Client: How does a small helical protein hold a site that mixes greasy side chains, both kinds of charge and exposed backbone? My target is PaaD, a ring-1,2-phenylacetyl-CoA epoxidase subunit from Burkholderiales.

Its sequence is: MTPTPAICDTPAGGHAPQPGGAPSRIERAWEVLDGVLDPEVPAVSVRDLGIVRDVRLAGESLDVVLTPTYSGCPATEVIEHDVLAAIEAAGLGPAYVTLQRAPAWTTDWITEQGRARLLAYGIAPPGPLPPGTEVPLRFMPRANAVAPALACPRCGSLQTERLSAFGSTACKALYRCLACREPFEHFKPL

My starting 63-residue minibinder is: NLIERAYKKFKEFEEEFKKRGKKRPTFREYRIRRYYKLVRYFYEEKGDEELADSLARKLLRLL

Folding the sequences together gives this model.
Amino acid sequence: MTPTPAICDTPAGGHAPQPGGAPSRIERAWEVLDGVLDPEVPAVSVRDLGIVRDVRLAGESLDVVLTPTYSGCPATEVIEHDVLAAIEAAGLGPAYVTLQRAPAWTTDWITEQGRARLLAYGIAPPGPLPPGTEVPLRFMPRANAVAPALACPRCGSLQTERLSAFGSTACKALYRCLACREPFEHFKPL
Amino acid sequence: NLIERAYKKFKEFEEEFKKRGKKRPTFREYRIRRYYKLVRYFYEEKGDEELADSLARKLLRLL
Repeated sequence: MTPTPAICDTPAGGHAPQPGGAPSRIERAWEVLDGVLDPEVPAVSVRDLGIVRDVRLAGESLDVVLTPTYSGCPATEVIEHDVLAAIEAAGLGPAYVTLQRAPAWTTDWITEQGRARLLAYGIAPPGPLPPGTEVPLRFMPRANAVAPALACPRCGSLQTERLSAFGSTACKALYRCLACREPFEHFKPL
Repeated sequence: NLIERAYKKFKEFEEEFKKRGKKRPTFREYRIRRYYKLVRYFYEEKGDEELADSLARKLLRLL
């Protein structure tokens, strides 16, 4: 049993050291991963999508823990490659990826910046997951809010309709804006 | 005609893919196939030419 080194909260097992010094290898890796873009939506980083769950030291290597957005999706292999390439290019290697499938990726892990960038890219971002019991009954008078209207990312119109349960990938649905008539994809909440 | 151009470019893509033999598709190749199916469905099955043209533009950007 050792006294805690806890002037601040203890870094979680090789997590970043105290702020105010030179960035640690782990801190630097997180900054690098802010620049690793999703291959499907290149305006949004894998960090902003909540795909990167942890970065930790495992001996001399960085262990980058990823949770893919869709099990079996070909994008997972591209993301693993791009993550490792970016870490190595920054001189932070060696590194490897650990795929963590539990807990399952959820759209709740997407950052606010990630949501804004999805929208700007023309993908309707996922709404909040229904909380099961979090919505008070007094909000029920808005009957059309039971299935929240999906705004067109191009023109903002709420006159949109779903054309297909899936679009270019299984994680997205295909919609059409009835006002501007453009198709768009919606990142489905999960 | 965007749809004819998309079909032609997809045919060329399929020929290139076959020449590589046994392989796993890249993410770009996966998306190309999904968009091609959507263009065909809305053009040939639903007769929605305007939507099919919009989808064909997206497909051509991938090709």

Consultant: It has to cover nonpolar surface without stranding polar groups, and your starting design has no reliably predicted placement. All structures and binding effects here come from computation, not measurement.

Client: Call the best design so far the incumbent. What is the expected effect of the binder mutation Leu51 to Met, in helix 3?

Consultant: It is expected to diminish binding. Neither version has a trustworthy pose, so contacts cannot explain why.

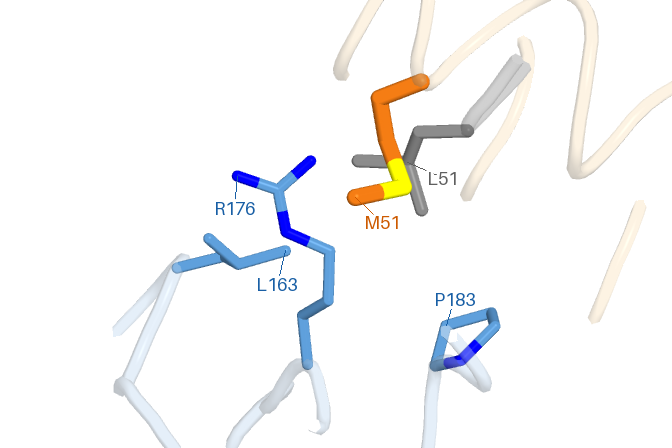
Leu51 to Met near target Leu163, Arg176 and Pro183, with the old side chain gray, the new orange and target residues blue. Only one of the repeated predictions is pictured each time, with dashes for its possible hydrogen bonds; a bond that most other predictions lack is treated as absent in the text.

Client: Classify Lys18 to Arg in helix 1 together with Ser54 to Gly in helix 3.

Consultant: Predicted binding is increased, and this mutant becomes the incumbent. A credible pose appears, with Gly54 grazing target Pro183 and Arg18 making no lasting contact. Glycine may let the helix approach more closely, but neither mutation is tested alone.

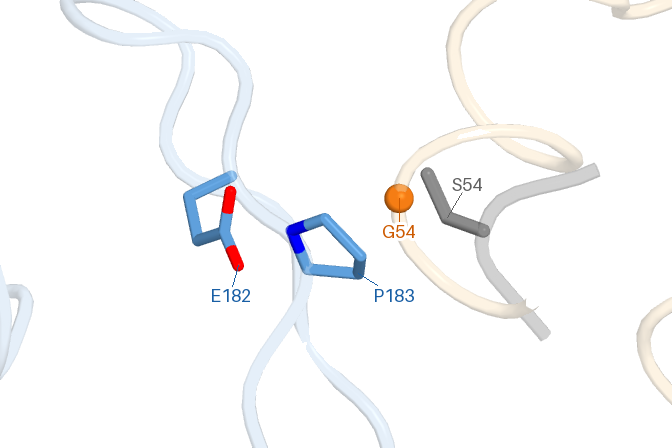
Ser54 to Gly, with target Glu182 and Pro183.

Client: Phe42 in helix 2 just brushes target Leu174. Is Phe42 to Tyr a gain or a loss?

Consultant: A predicted loss, and the placement becomes uncertain. So marginal a contact does not explain the cost of one added hydroxyl.

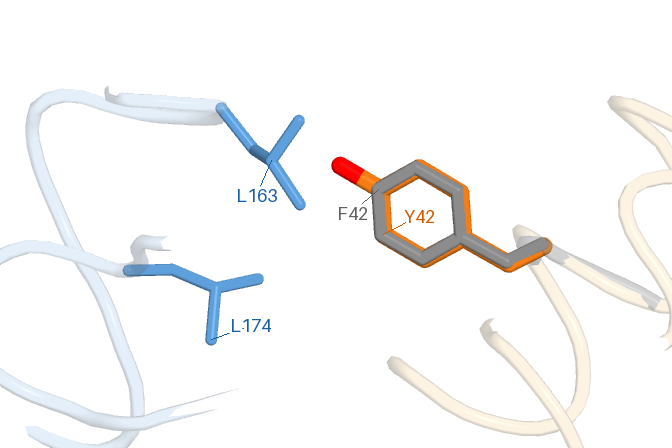
Phe42 to Tyr, with target Leu163 and Leu174.

Client: If the incumbent acquires Gly54 to Phe, beside target Pro183, which way does binding move?

Consultant: Downward, the prediction says, with no dependable pose left. A bulky ring probably cannot fit where helix 3 lies close to the target.

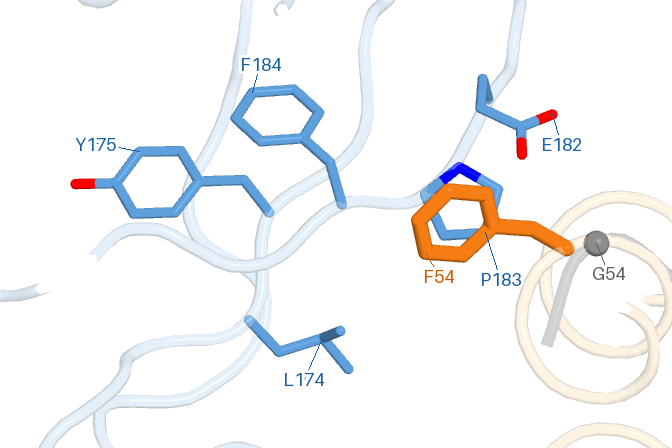
Gly54 to Phe overlaid on the incumbent's pose, with target Leu174, Glu182 and Pro183.

Client: Arg34 in helix 2 hydrogen-bonds to the backbone of target Gly167 and Ser168 and rests against Ser168. Would Arg34 to Ser tighten or loosen the grip?

Consultant: Loosen it, as modelled, and the docking becomes doubtful. Serine is presumably too short to reach the loop backbone to which arginine donates hydrogen bonds.

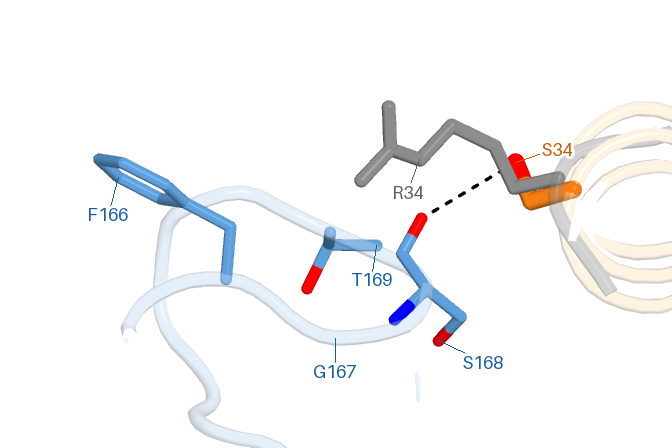
Arg34 to Ser, with target Phe166 through Thr169.

Client: Take Arg34 to Tyr at that same loop, plus Glu50 to Lys and Lys58 to Met in helix 3. Glu50 forms a salt bridge with target Arg181, while Lys58 pairs with target Glu182 and lies against Pro183. How does this mutant rank?

Consultant: Far below the incumbent in predicted binding, with no clear placement. Losing arginine's hydrogen bonds and putting a positive charge beside target Arg181 are plausible causes, though their shares cannot be separated.

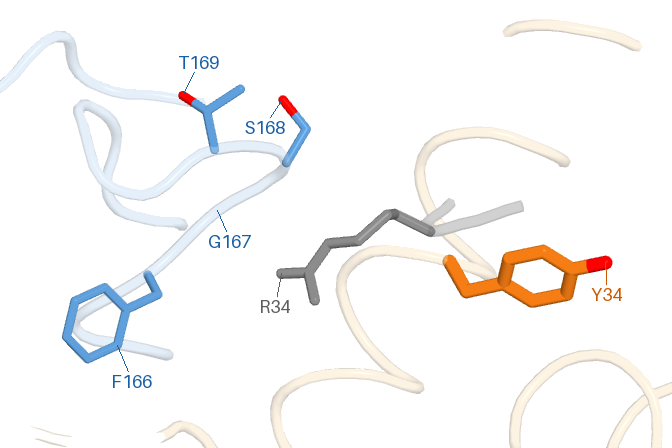
Arg34 to Tyr, with target Phe166 through Thr169.

Client: What should I expect from Phe27 to Tyr, Leu51 to Ile and Leu55 to Phe? Phe27 in helix 2 covers target Pro39, Glu40, Pro74 and Ala75. In helix 3, Leu51 meets target Leu163, Arg176 and Pro183, and Leu55 meets Leu174 and Pro183.

Consultant: Expect diminished binding. No convincing pose remains. The leucines' replacements may be poorly shaped for that nonpolar patch, but Tyr27 could also contribute.

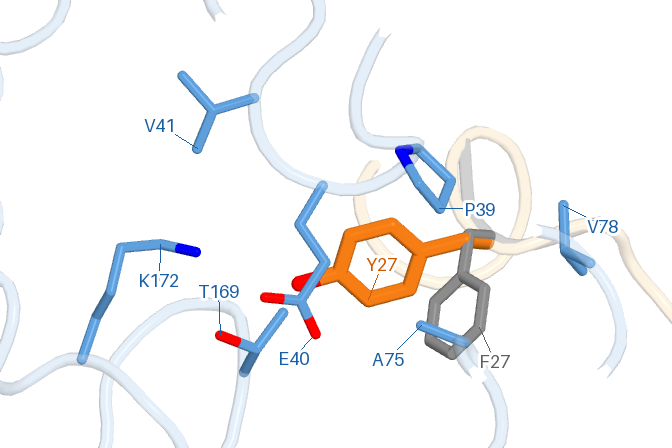
Phe27 to Tyr overlaid on the incumbent's pose, with target Pro39, Glu40, Ala75 and Val78.

Client: Classify Asn1 to Ser at the terminus, Glu14 to Arg in helix 1, and Phe27 to Pro. Only Phe27 has steady contacts, around target Pro39 and Ala75.

Consultant: Computed binding is decreased, and the pose is unresolved. The contacts cannot say which mutation is responsible.

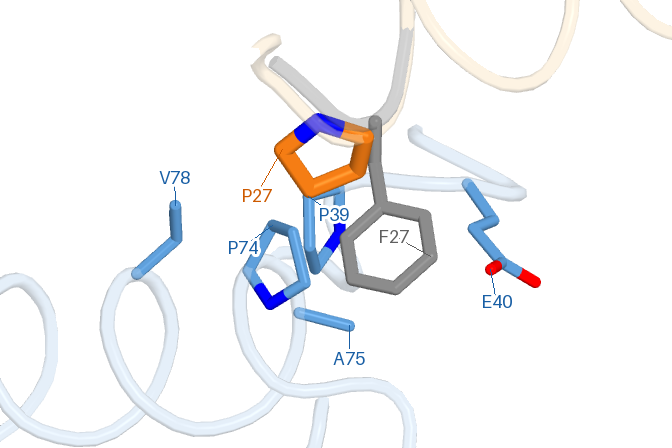
Phe27 to Pro, with target Pro39, Glu40, Pro74, Ala75 and Val78.

Client: Leu38 in helix 2 sits against target Leu174, Asp48 in a loop pairs with target Arg176, and Glu50 with Arg181. Are Leu38 to Lys, Asp48 to Glu and Glu50 to Pro together a gain or a loss?

Consultant: Seemingly a loss, with no firm pose predicted. Lysine brings charge to a greasy contact, glutamate lengthens one salt-bridge partner, and proline removes another. Any of these could hurt.

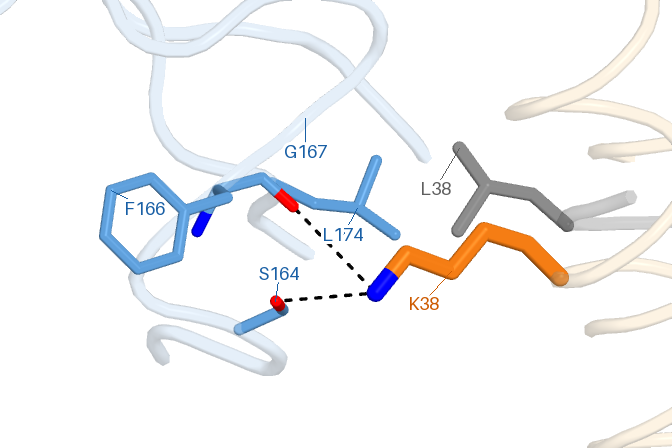
Leu38 to Lys, with target Ser164, Phe166, Gly167 and Leu174.

Client: Suppose the incumbent acquires Phe42 to Tyr, Lys58 to Leu and Leu62 to Ala. Phe42 skims target Leu174, Lys58 engages Glu182 and Pro183, and Leu62 in helix 3 grazes target Tyr121. Where does binding move?

Consultant: Sharply upward in the prediction, making this the incumbent. Tyr42 lightly touches target Leu163 and Leu174, Leu58 brushes Pro183, and Ala62 has no stable partner. Elsewhere, binder Arg31 trades packing against target Glu40 and Thr169 for Pro42, and binder Tyr35 gains contact with target Glu185.

The mutated residues touch little, so the benefit may come from a subtle reseating of helix 2. Tyr42 alone was unfavorable, which suggests that context matters.

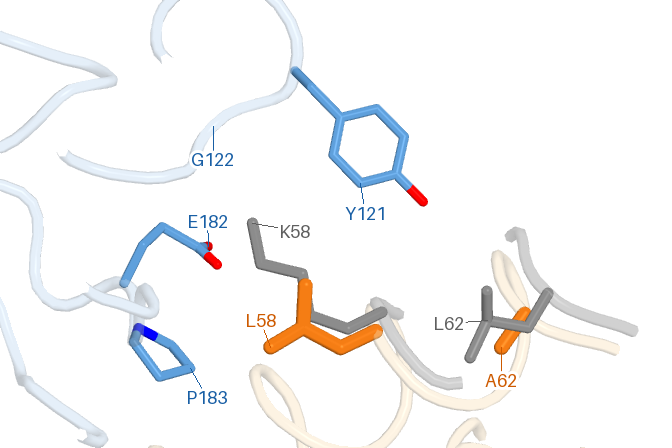
Lys58 to Leu and Leu62 to Ala, with target Tyr121, Gly122, Glu182 and Pro183.

Client: Phe27 still covers target Pro39, Glu40, Pro74 and Ala75. Would Phe27 to Pro alone tighten or loosen the grip?

Consultant: Tighten it, by prediction, and the mutation is carried forward. Pro27 keeps target Pro39 and Ala75, gives up Glu40 and Pro74, and adds Val78. Its compact ring may suit this patch, and proline is often tolerated near a helix's start. The earlier loss with Pro27 may reflect its companion mutations or the different background.

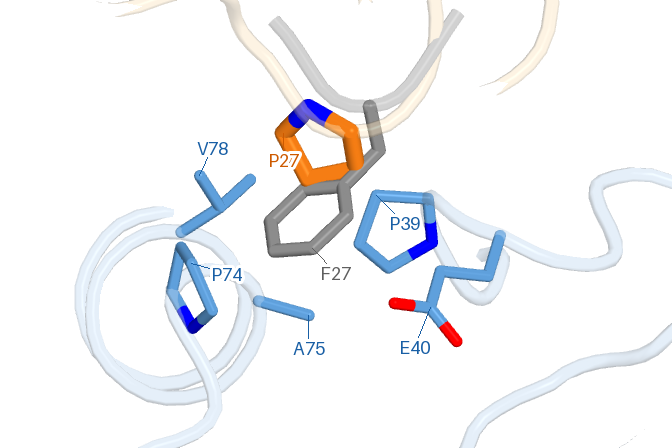
Phe27 to Pro, with target Pro39, Ala75 and Val78.

Client: Asp53 in helix 3 has no persistent target contact. How does Asp53 to Arg rank?

Consultant: About level with the incumbent in modelled binding, so it is not kept. Arginine finds no partner either, which probably explains why reversing the charge matters little.

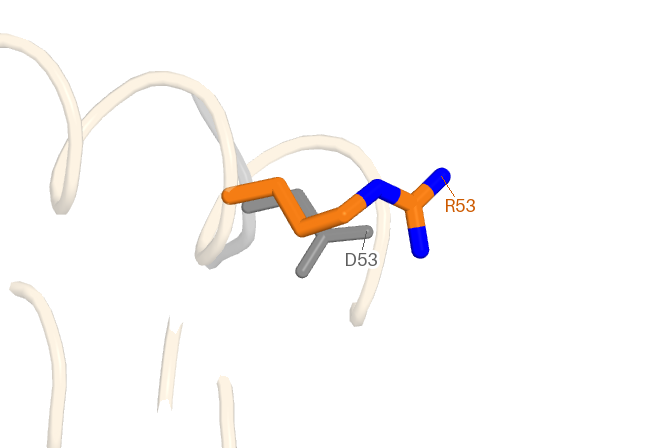
Asp53 to Arg, with no target residue close enough to draw.

Client: What is the expected effect of Phe10 to Tyr in helix 1 with Arg28 to Lys in helix 2? Phe10 is off the interface, and Arg28 just reaches target Pro39.

Consultant: Essentially no effect is expected, and the incumbent stays. Tyr10 remains uninvolved, while Lys28 preserves both the charge and the glancing contact.

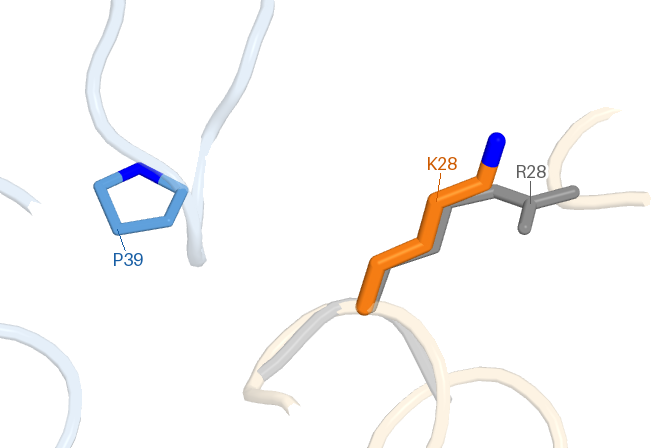
Arg28 to Lys, with target Pro39.

Client: Classify Arg33 to Met and Lys37 to Glu in helix 2, combined with Asp53 to Arg. None of the old residues steadily contacts the target.

Consultant: Predicted binding is about unchanged, so the incumbent stands. The replacements also stay clear of the target, the likely reason they are tolerated.

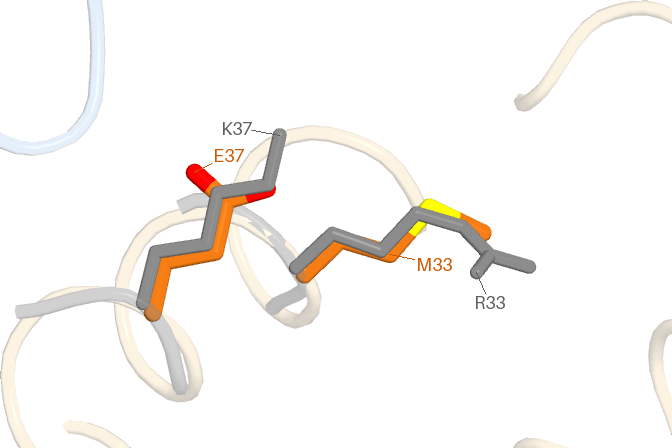
Arg33 to Met and Lys37 to Glu, with no target residue close enough to draw.

Client: Arg31 in helix 2 hydrogen-bonds to the backbone of target Pro39 and Glu40 and leans on Pro42 and Ser168. Gly54 skims target Glu182 and Pro183. Arg61 in helix 3 lies against target Tyr121 and hydrogen-bonds to its backbone. Are Arg31 to Leu, Gly54 to Phe and Arg61 to Lys a gain or a loss?

Consultant: A large predicted loss, leaving no reliable pose. Leucine's side chain cannot hydrogen-bond, lysine lacks arginine's reach and spread of donors, and Phe54 was already unfavorable alone. All three may contribute.

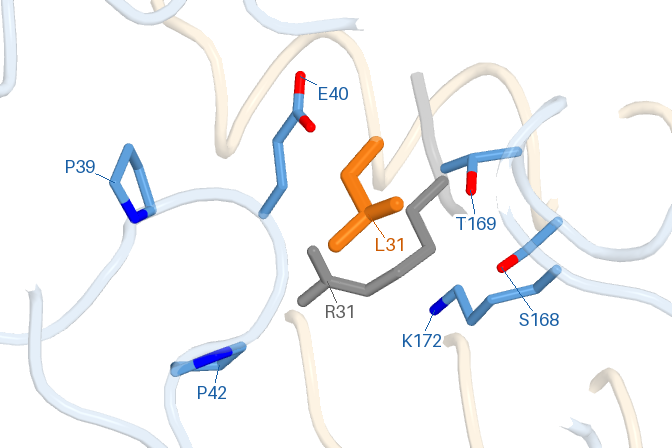
Arg31 to Leu, with target Pro39, Glu40, Pro42 and Ser168.

Client: Which design is best overall?

Consultant: The one carrying Lys18 to Arg, Phe27 to Pro, Phe42 to Tyr, Ser54 to Gly, Lys58 to Leu and Leu62 to Ala. It has a confidently modelled interface and is predicted to bind far better than the start.

Its sequence is: NLIERAYKKFKEFEEEFRKRGKKRPTPREYRIRRYYKLVRYYYEEKGDEELADGLARLLLRAL

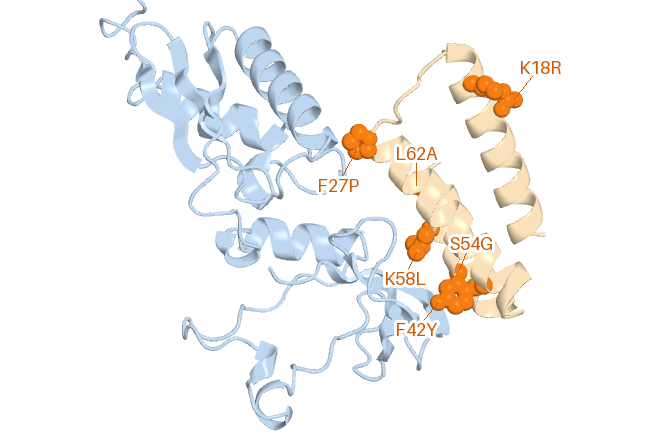
The final complex, with the target pale blue, the binder pale orange and side chains that differ from the start as orange spheres.

Client: What does this target want from a binder?

Consultant: The predictions favor arginines at binder positions 31, 34 and 61, reaching the target backbone at Pro39 and Glu40, Gly167, and Tyr121 respectively, though only Arg34 is tested alone. They favor compact Pro27 against target Pro39, Ala75 and Val78, and leucines at 38, 51 and 55 across target Leu163, Leu174 and Pro183.

Around these, binder Asp48 and Glu50 pair with target Arg176 and Arg181, and binder Tyr35 hydrogen-bonds to target Glu185. Binder Arg57 pairs with target Glu182 despite the like charge of nearby Arg154, while a salt bridge from position 58 appears dispensable.

The predictions disfavor bulk at position 54, where glycine fits, and a short side chain at 34. Less certainly, since those mutations came in groups, they advise against charging or reshaping the leucine patch and against removing the acid that faces target Arg181.